# Design review: a minibinder against an Actinomycetota winged helix-turn-helix domain-containing protein

Target sequence: MTDFLQDQLQAMAARLKELKPLHEEYLKLERAKAALEGLDTPAKRGPGRPRGSASSGSGNGRRRRRRQGGTRAQQALAAVRQQPGVSVRELSEKLGVKHPNYMYRVMNELEGDGAVKKEGRGYVAA

Starting binder sequence: SMSPKELEQLVLLNTFEYLFYEKGDWDAAERILDEMIKAAENPKVRQLAKNMKKDYDEFMNMPDPGKEDVNRFEKKMDSSMDRIEEALQ

Folding the sequences together gives this model.
Amino acid sequence: MTDFLQDQLQAMAARLKELKPLHEEYLKLERAKAALEGLDTPAKRGPGRPRGSASSGSGNGRRRRRRQGGTRAQQALAAVRQQPGVSVRELSEKLGVKHPNYMYRVMNELEGDGAVKKEGRGYVAA
Amino acid sequence: SMSPKELEQLVLLNTFEYLFYEKGDWDAAERILDEMIKAAENPKVRQLAKNMKKDYDEFMNMPDPGKEDVNRFEKKMDSSMDRIEEALQ
């Protein structure tokens, strides 16, 4: 008998309490998305889908997660509409982003979708 | 059967994935990597988390990253997450 197992269970419980709100937000968003797609029936989770149960179904699961659009893309687009000509650095400051390097990926996707246009060092809504 | 510490790592990894790719809270995602390194008891998992954090920091401190830099970073993150999941069973 070891106090080690009891300590580990206690530590895991404490860590799960800290992480639970983030996981609950994830599950709420996943459920809301499924409801909008009309696939929240209890019988099946989408027959034959390989990963993530996402119905958009392109690429493998990790690529699909990366391309789901994310909250950051929505925030960036809103900021560009509010302040046309904003740069990646200005977007990062406005959004409280410490390291902006992945923001370039976000803006490239928005530009590829036709939602923004790069003009000089900044972006405007298209 | 997964130990409590291994389950903790899996939860942290899933939280990183959500924060980084869906929420876009890259600062919070960075802190999750730090927590994984701190909390890991399995030496293989700890080393994989350290490698992942190193690749993360290298990308985030890179001046003017291009498309190939982003693609390479994404491949490294995917590989690290897959390897950690495999090590956790």

All structures and changes in binding described here come from computation, and none has been measured.

## 1. Positions 22 and 81

Changing binder glutamate 22 to arginine and methionine 81 to arginine seems not to matter for predicted binding. Position 22, in helix 1, only grazes the target with either side chain. In helix 4, Arg81 brings a like charge near target Arg62, but the pair of edits shows no net penalty. The starting design remains the current lead.

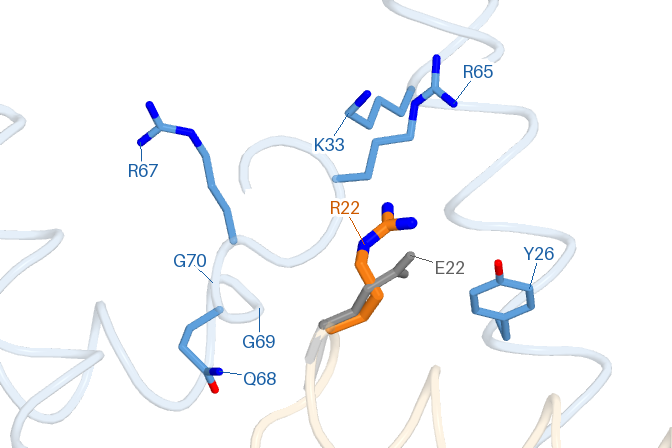
Glutamate 22 to arginine, with the old side chain gray, the new one orange and target residues, including Lys33, Arg67 and Gln68, blue. Throughout, dashed lines are the polar contacts of just the one model drawn; some don't hold up in repeat predictions, and the text doesn't count them.

## 2. Positions 12 and 59

After leucine 12 to methionine and phenylalanine 59 to isoleucine, predicted affinity is about the same. The binder shifts, and position 12 in helix 1 leaves target Leu19. In helix 3, Ile59 loses the ring's packing against target Asn101 and Tyr102 but keeps the backbone hydrogen bond to Asn101. Binder Met60 now reaches that tyrosine, perhaps compensating. Neither edit is kept.

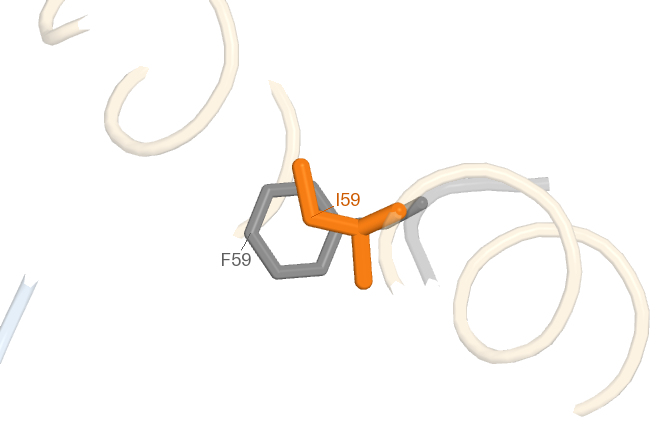
Phenylalanine 59 to isoleucine, with the old binder laid onto the new pose.

## 3. Positions 70 and 73

Introducing valine 70 to glutamine and phenylalanine 73 to leucine lowers predicted affinity, and both edits are dropped. In the current lead, these helix 4 residues rest against target Arg105 and Tyr102, respectively. A polar amide and a smaller side chain may cover that surface less well, although the variant has no reliable pose to confirm this.

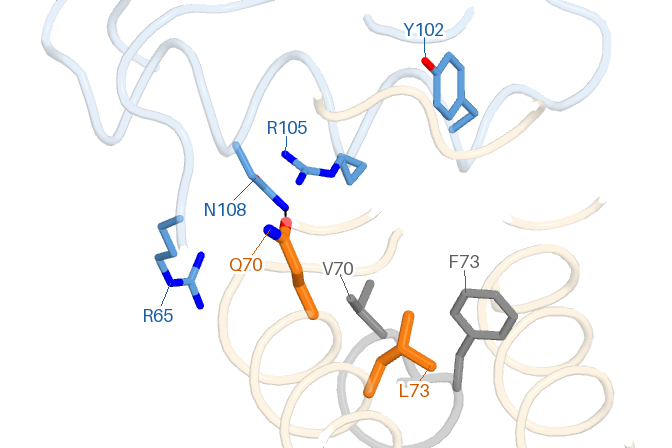
Valine 70 to glutamine and phenylalanine 73 to leucine, with target Tyr102, Arg105 and Asn108.

## 4. Positions 27 and 60

Following aspartate 27 to serine and methionine 60 to asparagine, modelled affinity decreases relative to the current lead, which stays. There, binder Asp27 in helix 2 lies against target Lys98, while Met60 in helix 3 contacts target His99 and makes a backbone hydrogen bond to Asn101. The shorter replacements may lose that packing, but their placement is uncertain.

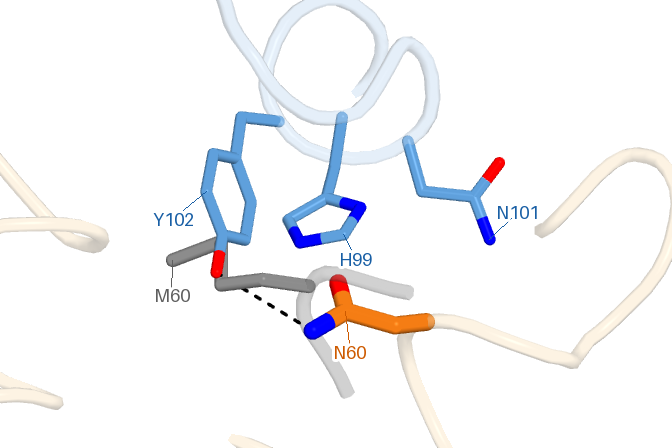
Methionine 60 to asparagine, with target His99, Asn101 and Tyr102.

## 5. Positions 23 and 65

Changing lysine 23 to histidine and proline 65 to tyrosine seems to hurt predicted binding, so neither is kept. The edits remove a helix 1 lysine that pairs with target Glu25 and a loop proline seated against target Asn101 and Tyr104. Tyrosine is bulkier and constrains the backbone less, which may unsettle the loop. The model cannot place this variant with confidence.

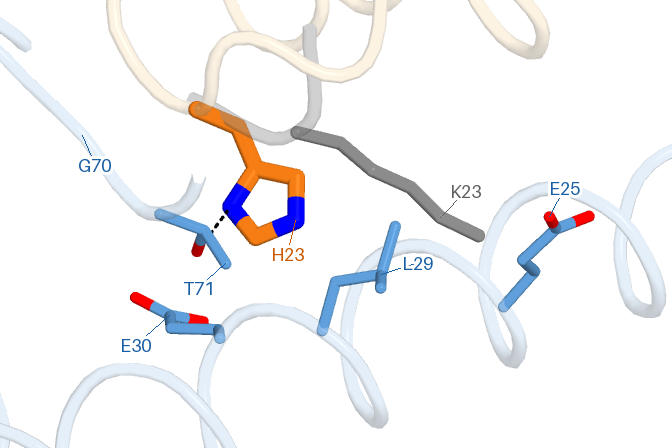
Lysine 23 to histidine, with target Glu25, Leu29 and Thr71.

## 6. Positions 4 and 21

After proline 4 to tyrosine and tyrosine 21 to tryptophan, both in helix 1, computed affinity is essentially unchanged. Position 4 makes no lasting contact either way. In a shifted pose, the larger Trp21 ring lies against target Arg66, which the tyrosine only brushes. This brings no net benefit, and the current lead stands.

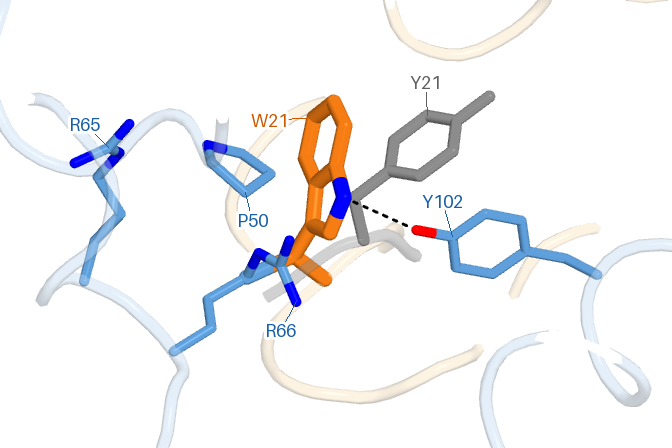
Tyrosine 21 to tryptophan, with target Arg65, Arg66 and Tyr102.

## 7. Positions 4 and 18

Introducing proline 4 to leucine and tyrosine 18 to isoleucine keeps predicted affinity about level. Position 4 again stays off the interface. As the pose moves, position 18 in helix 1 loses its hydrogen bond to target Glu25 and its packing against Glu25 and Leu29, suggesting that this patch is dispensable. Neither edit is carried forward.

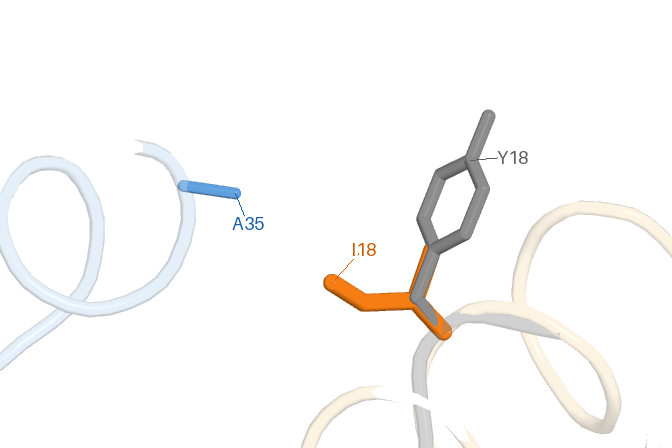
Tyrosine 18 to isoleucine, with target Ala35 and the old binder laid onto the new pose.

## 8. Positions 8 and 74

Against the current lead, expected affinity decreases with glutamate 8 to glycine and glutamate 74 to valine. Binder Glu74, in helix 4, forms a salt bridge with target Arg105 and a hydrogen bond to Tyr102, neither of which valine's side chain can make. Binder Glu8 has no stable contact, but glycine could loosen helix 1. No dependable pose emerges, and the variant is set aside.

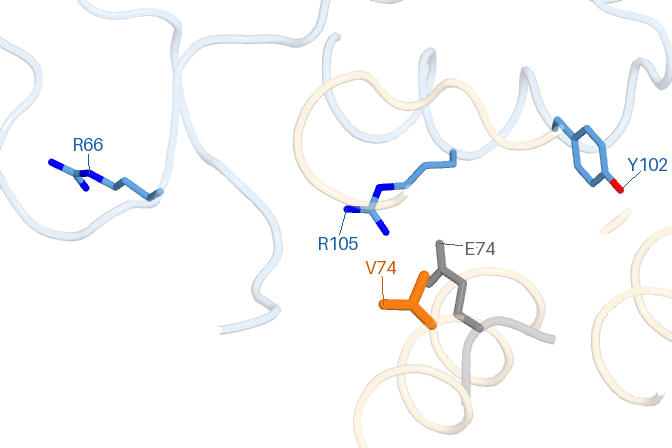
Glutamate 74 to valine, with target Arg66, Tyr102 and Arg105.

## 9. Positions 5 and 23

Changing lysine 5 to asparagine and lysine 23 to methionine seems to make little difference to modelled binding. Position 5 holds no target contact. Binder Met23 gives up the salt bridge to target Glu25, and in the shifted pose binder Tyr18 leaves target Leu29. A new hydrogen bond from binder Asn71 to target Arg105 may offset these losses. The current lead is unchanged.

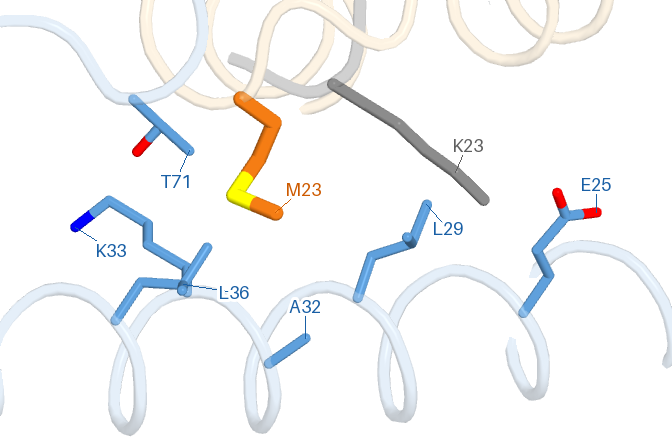
Lysine 23 to methionine, with target Glu25, Leu29 and Thr71.

## 10. Positions 19 and 73

After leucine 19 to arginine and phenylalanine 73 to tyrosine, predicted affinity is much the same, and neither edit is retained. Binder Arg19, in helix 1, only skims target Gln8. The pose shifts, with target Tyr102 losing its contact with binder position 73 and its hydrogen bond to binder Glu74. New packing, including binder Tyr56 against that tyrosine and binder Tyr21 against target Arg105, may balance the exchange.

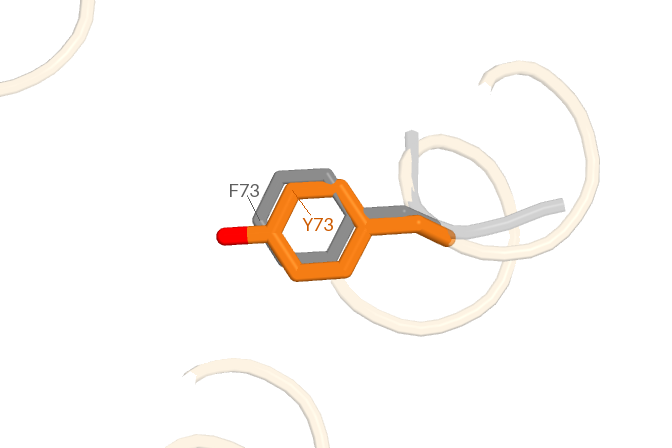
Phenylalanine 73 to tyrosine, with the old binder laid onto the new pose.

## 11. Positions 13 and 74

Introducing leucine 13 to glutamine and glutamate 74 to aspartate raises predicted affinity, and this variant becomes the current lead. Binder Asp74 keeps the bonds to target Tyr102 and Arg105 and adds a salt bridge to Arg66. As the pose adjusts, binder Asp64 hydrogen-bonds to target Tyr104 and binder Lys67 meets target Asn108. The shorter acid may seat helix 4 better against this basic surface. Position 13 has no steady contact before or after, but an indirect contribution cannot be excluded.

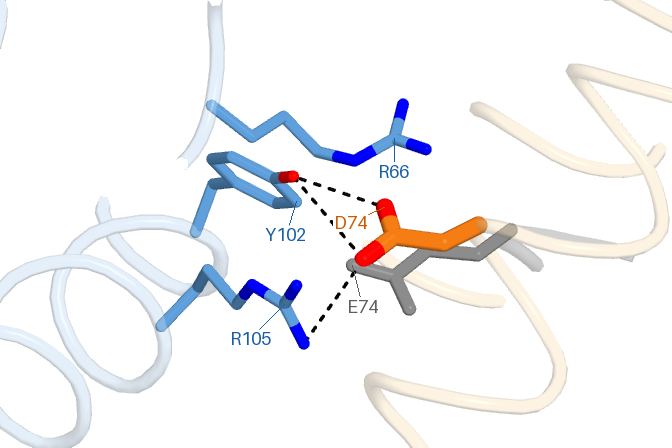
Glutamate 74 to aspartate, with target Arg66, Tyr102 and Arg105.

## 12. Positions 27 and 70

Following aspartate 27 to glutamate and valine 70 to isoleucine, computed affinity increases greatly over the current lead, and both edits are carried forward. Where binder Val70 touches only target Arg105, isoleucine also reaches Tyr104 and Asn108, so its extra carbon plausibly fills space along that target helix. The shifted pose brings binder Phe20 against target Arg105 too. Position 27 loses its hydrogen bonds to target Lys98 and His99. That might free the binder to settle, so neither edit can take sole credit.

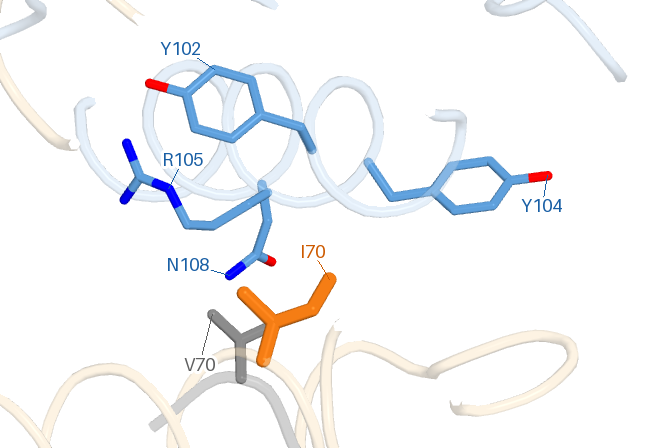
Valine 70 to isoleucine, with target Tyr102, Tyr104, Arg105 and Asn108.

## 13. Positions 24 and 61

Changing glycine 24 to serine and asparagine 61 to leucine seems to hurt predicted binding badly, leaving no trustworthy pose. Binder Gly24 only lightly touches target Arg72 and Tyr102, and binder Asn61 grazes target Asn101, so contacts explain little. The loop after helix 1 may need a backbone shape that glycine adopts most easily. Both edits are dropped.

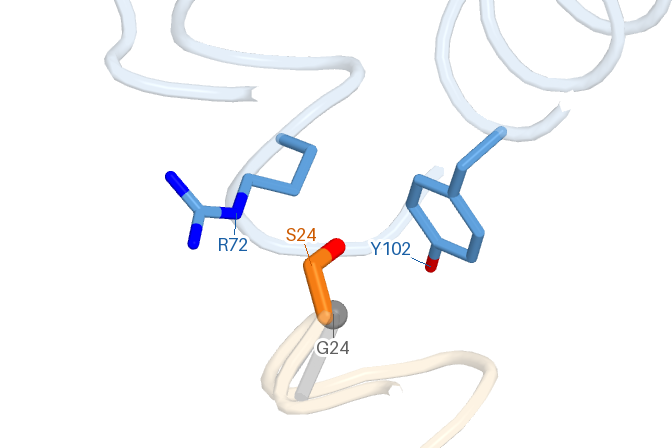
Glycine 24 to serine, with target Arg72 and Tyr102 and the variant laid onto the earlier design's pose.

## 14. Positions 59 and 85

After phenylalanine 59 to leucine and glutamate 85 to glutamine, modelled affinity is far lower, and the current lead stays. Binder Leu59 keeps its backbone hydrogen bond but loses the packing against target Asn101 and Arg105; binder Phe20 and Tyr21 also leave that arginine. In helix 4, neutral Gln85 forfeits the salt bridge to target Arg62. Since variant 2 tolerates isoleucine at 59, the cost may come from the lost charge, or from the ring mattering more in this pose.

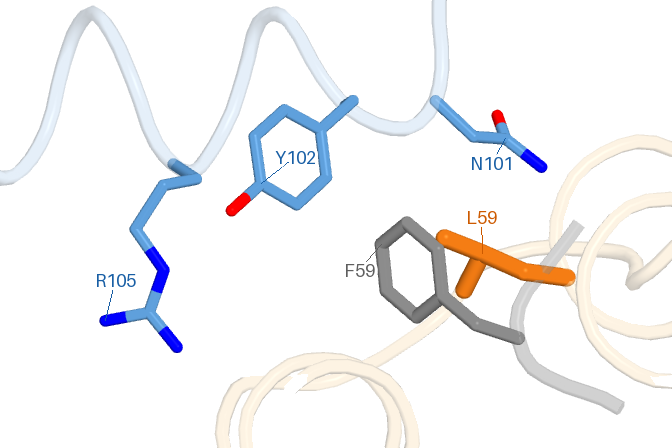
Phenylalanine 59 to leucine, with target Asn101, Tyr102 and Arg105.

## 15. Positions 59 and 65

Introducing phenylalanine 59 to serine and proline 65 to glutamine sharply lowers expected affinity, and neither is kept. In the current lead, the two rings together cover target Asn101, Tyr104 and Arg105. Polar replacements probably remove that cover and loosen the loop before helix 4, though the variant's pose is too uncertain to tell.

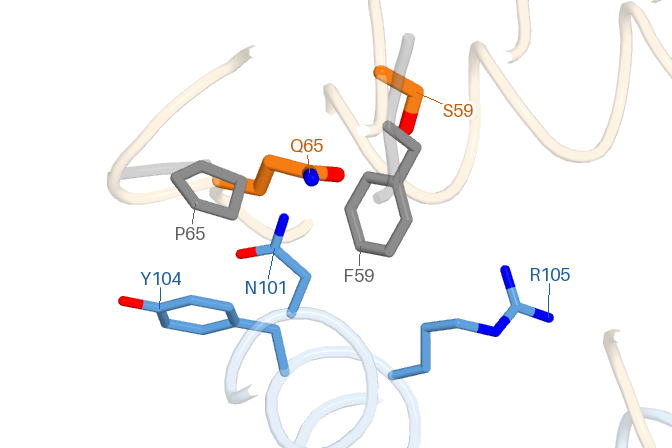
Phenylalanine 59 to serine and proline 65 to glutamine, with target Asn101, Tyr104 and Arg105.

## 16. Positions 14 and 73

With asparagine 14 to leucine and phenylalanine 73 to tryptophan, predicted affinity increases, and the variant replaces the current lead. Position 14 trades a glancing contact with target Tyr26 for hydrophobic packing against target Leu16. Its helix 1 neighbours Val11 and Thr15 settle onto target Leu16 and Met12 as the pose shifts, while binder Glu17 switches its salt bridge from target Arg66 to Arg64. The broad Trp73 ring rests on target Arg105, which phenylalanine scarcely reaches. Either edit, or both, may supply the gain.

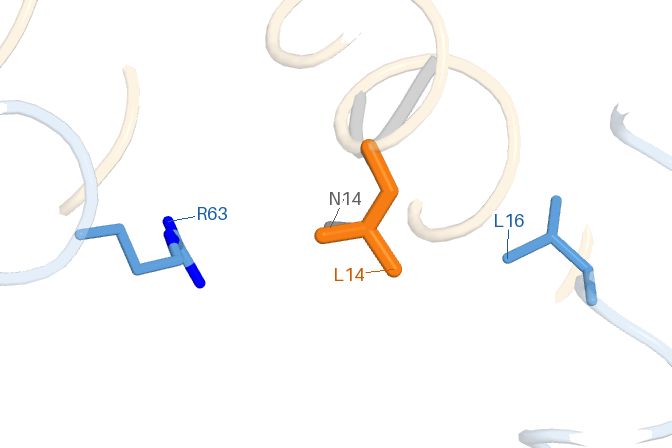
Asparagine 14 to leucine, with target Leu16 and Arg63 and the old binder laid onto the new pose.

## 17. Positions 56 and 82

Changing tyrosine 56 to tryptophan and aspartate 82 to tryptophan seems to hurt computed binding severely. In a shifted pose, position 56 in helix 3 loses both its hydrogen bond and its packing with target Tyr102. Position 82 in helix 4 exchanges salt bridges to target Arg62 and Arg64 for a faint contact with Asn60. Bulk appears to be a poor substitute for these polar interactions, and the current lead stands.

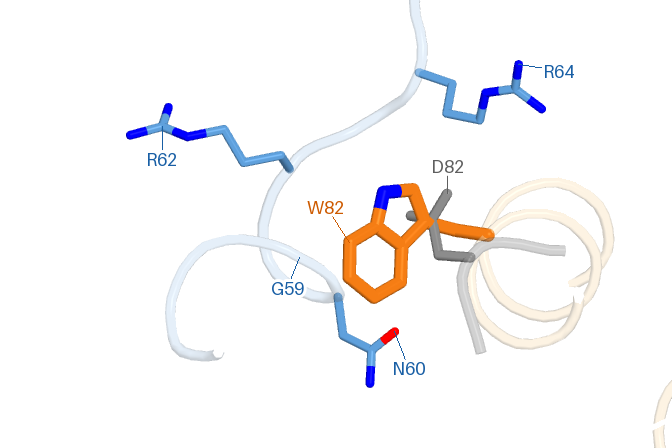
Aspartate 82 to tryptophan, with target Asn60, Arg62 and Arg64.

## What the predictions favor

The best design is variant 16, with a confidently modelled interface and far better predicted binding than the start. It carries Gln13, Leu14, Glu27, Ile70, Trp73 and Asp74.

Final binder sequence: SMSPKELEQLVLQLTFEYLFYEKGDWEAAERILDEMIKAAENPKVRQLAKNMKKDYDEFMNMPDPGKEDINRWDKKMDSSMDRIEEALQ

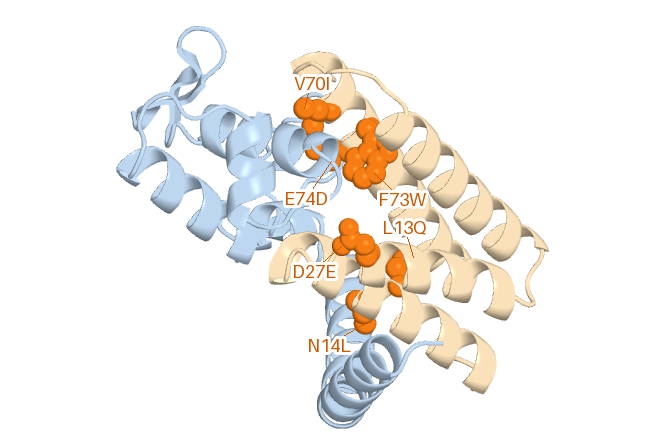
The final complex, with the target pale blue, the binder pale orange and side chains that differ from the start as orange spheres.

The predictions favor a binder that encloses the target helix from Asn101 to Asn108. Binder Phe20, Trp26, Tyr56 and Met60 surround target Tyr102, while binder Phe59 and Pro65 cover target Asn101. Target Arg105 appears to suit both nonpolar packing and a countercharge, supplied by a branched hydrophobic residue at binder position 70, a large aromatic at 73 and a short acid at 74.

On either side, the favored design places acids at 17, 78, 82 and 85 against target Arg62 to Arg64, and hydrophobic residues at 11 and 14 against target Leu16. Contacts with target Glu25 and Leu29 look optional.

The predictions argue against removing the acids at binder positions 74, 82 and 85, putting polar residues at 59, 60 or 70, enlarging Tyr56, or replacing the loop residues Gly24 and Pro65. Every variant pairs two edits, so each of these single-position preferences remains an inference.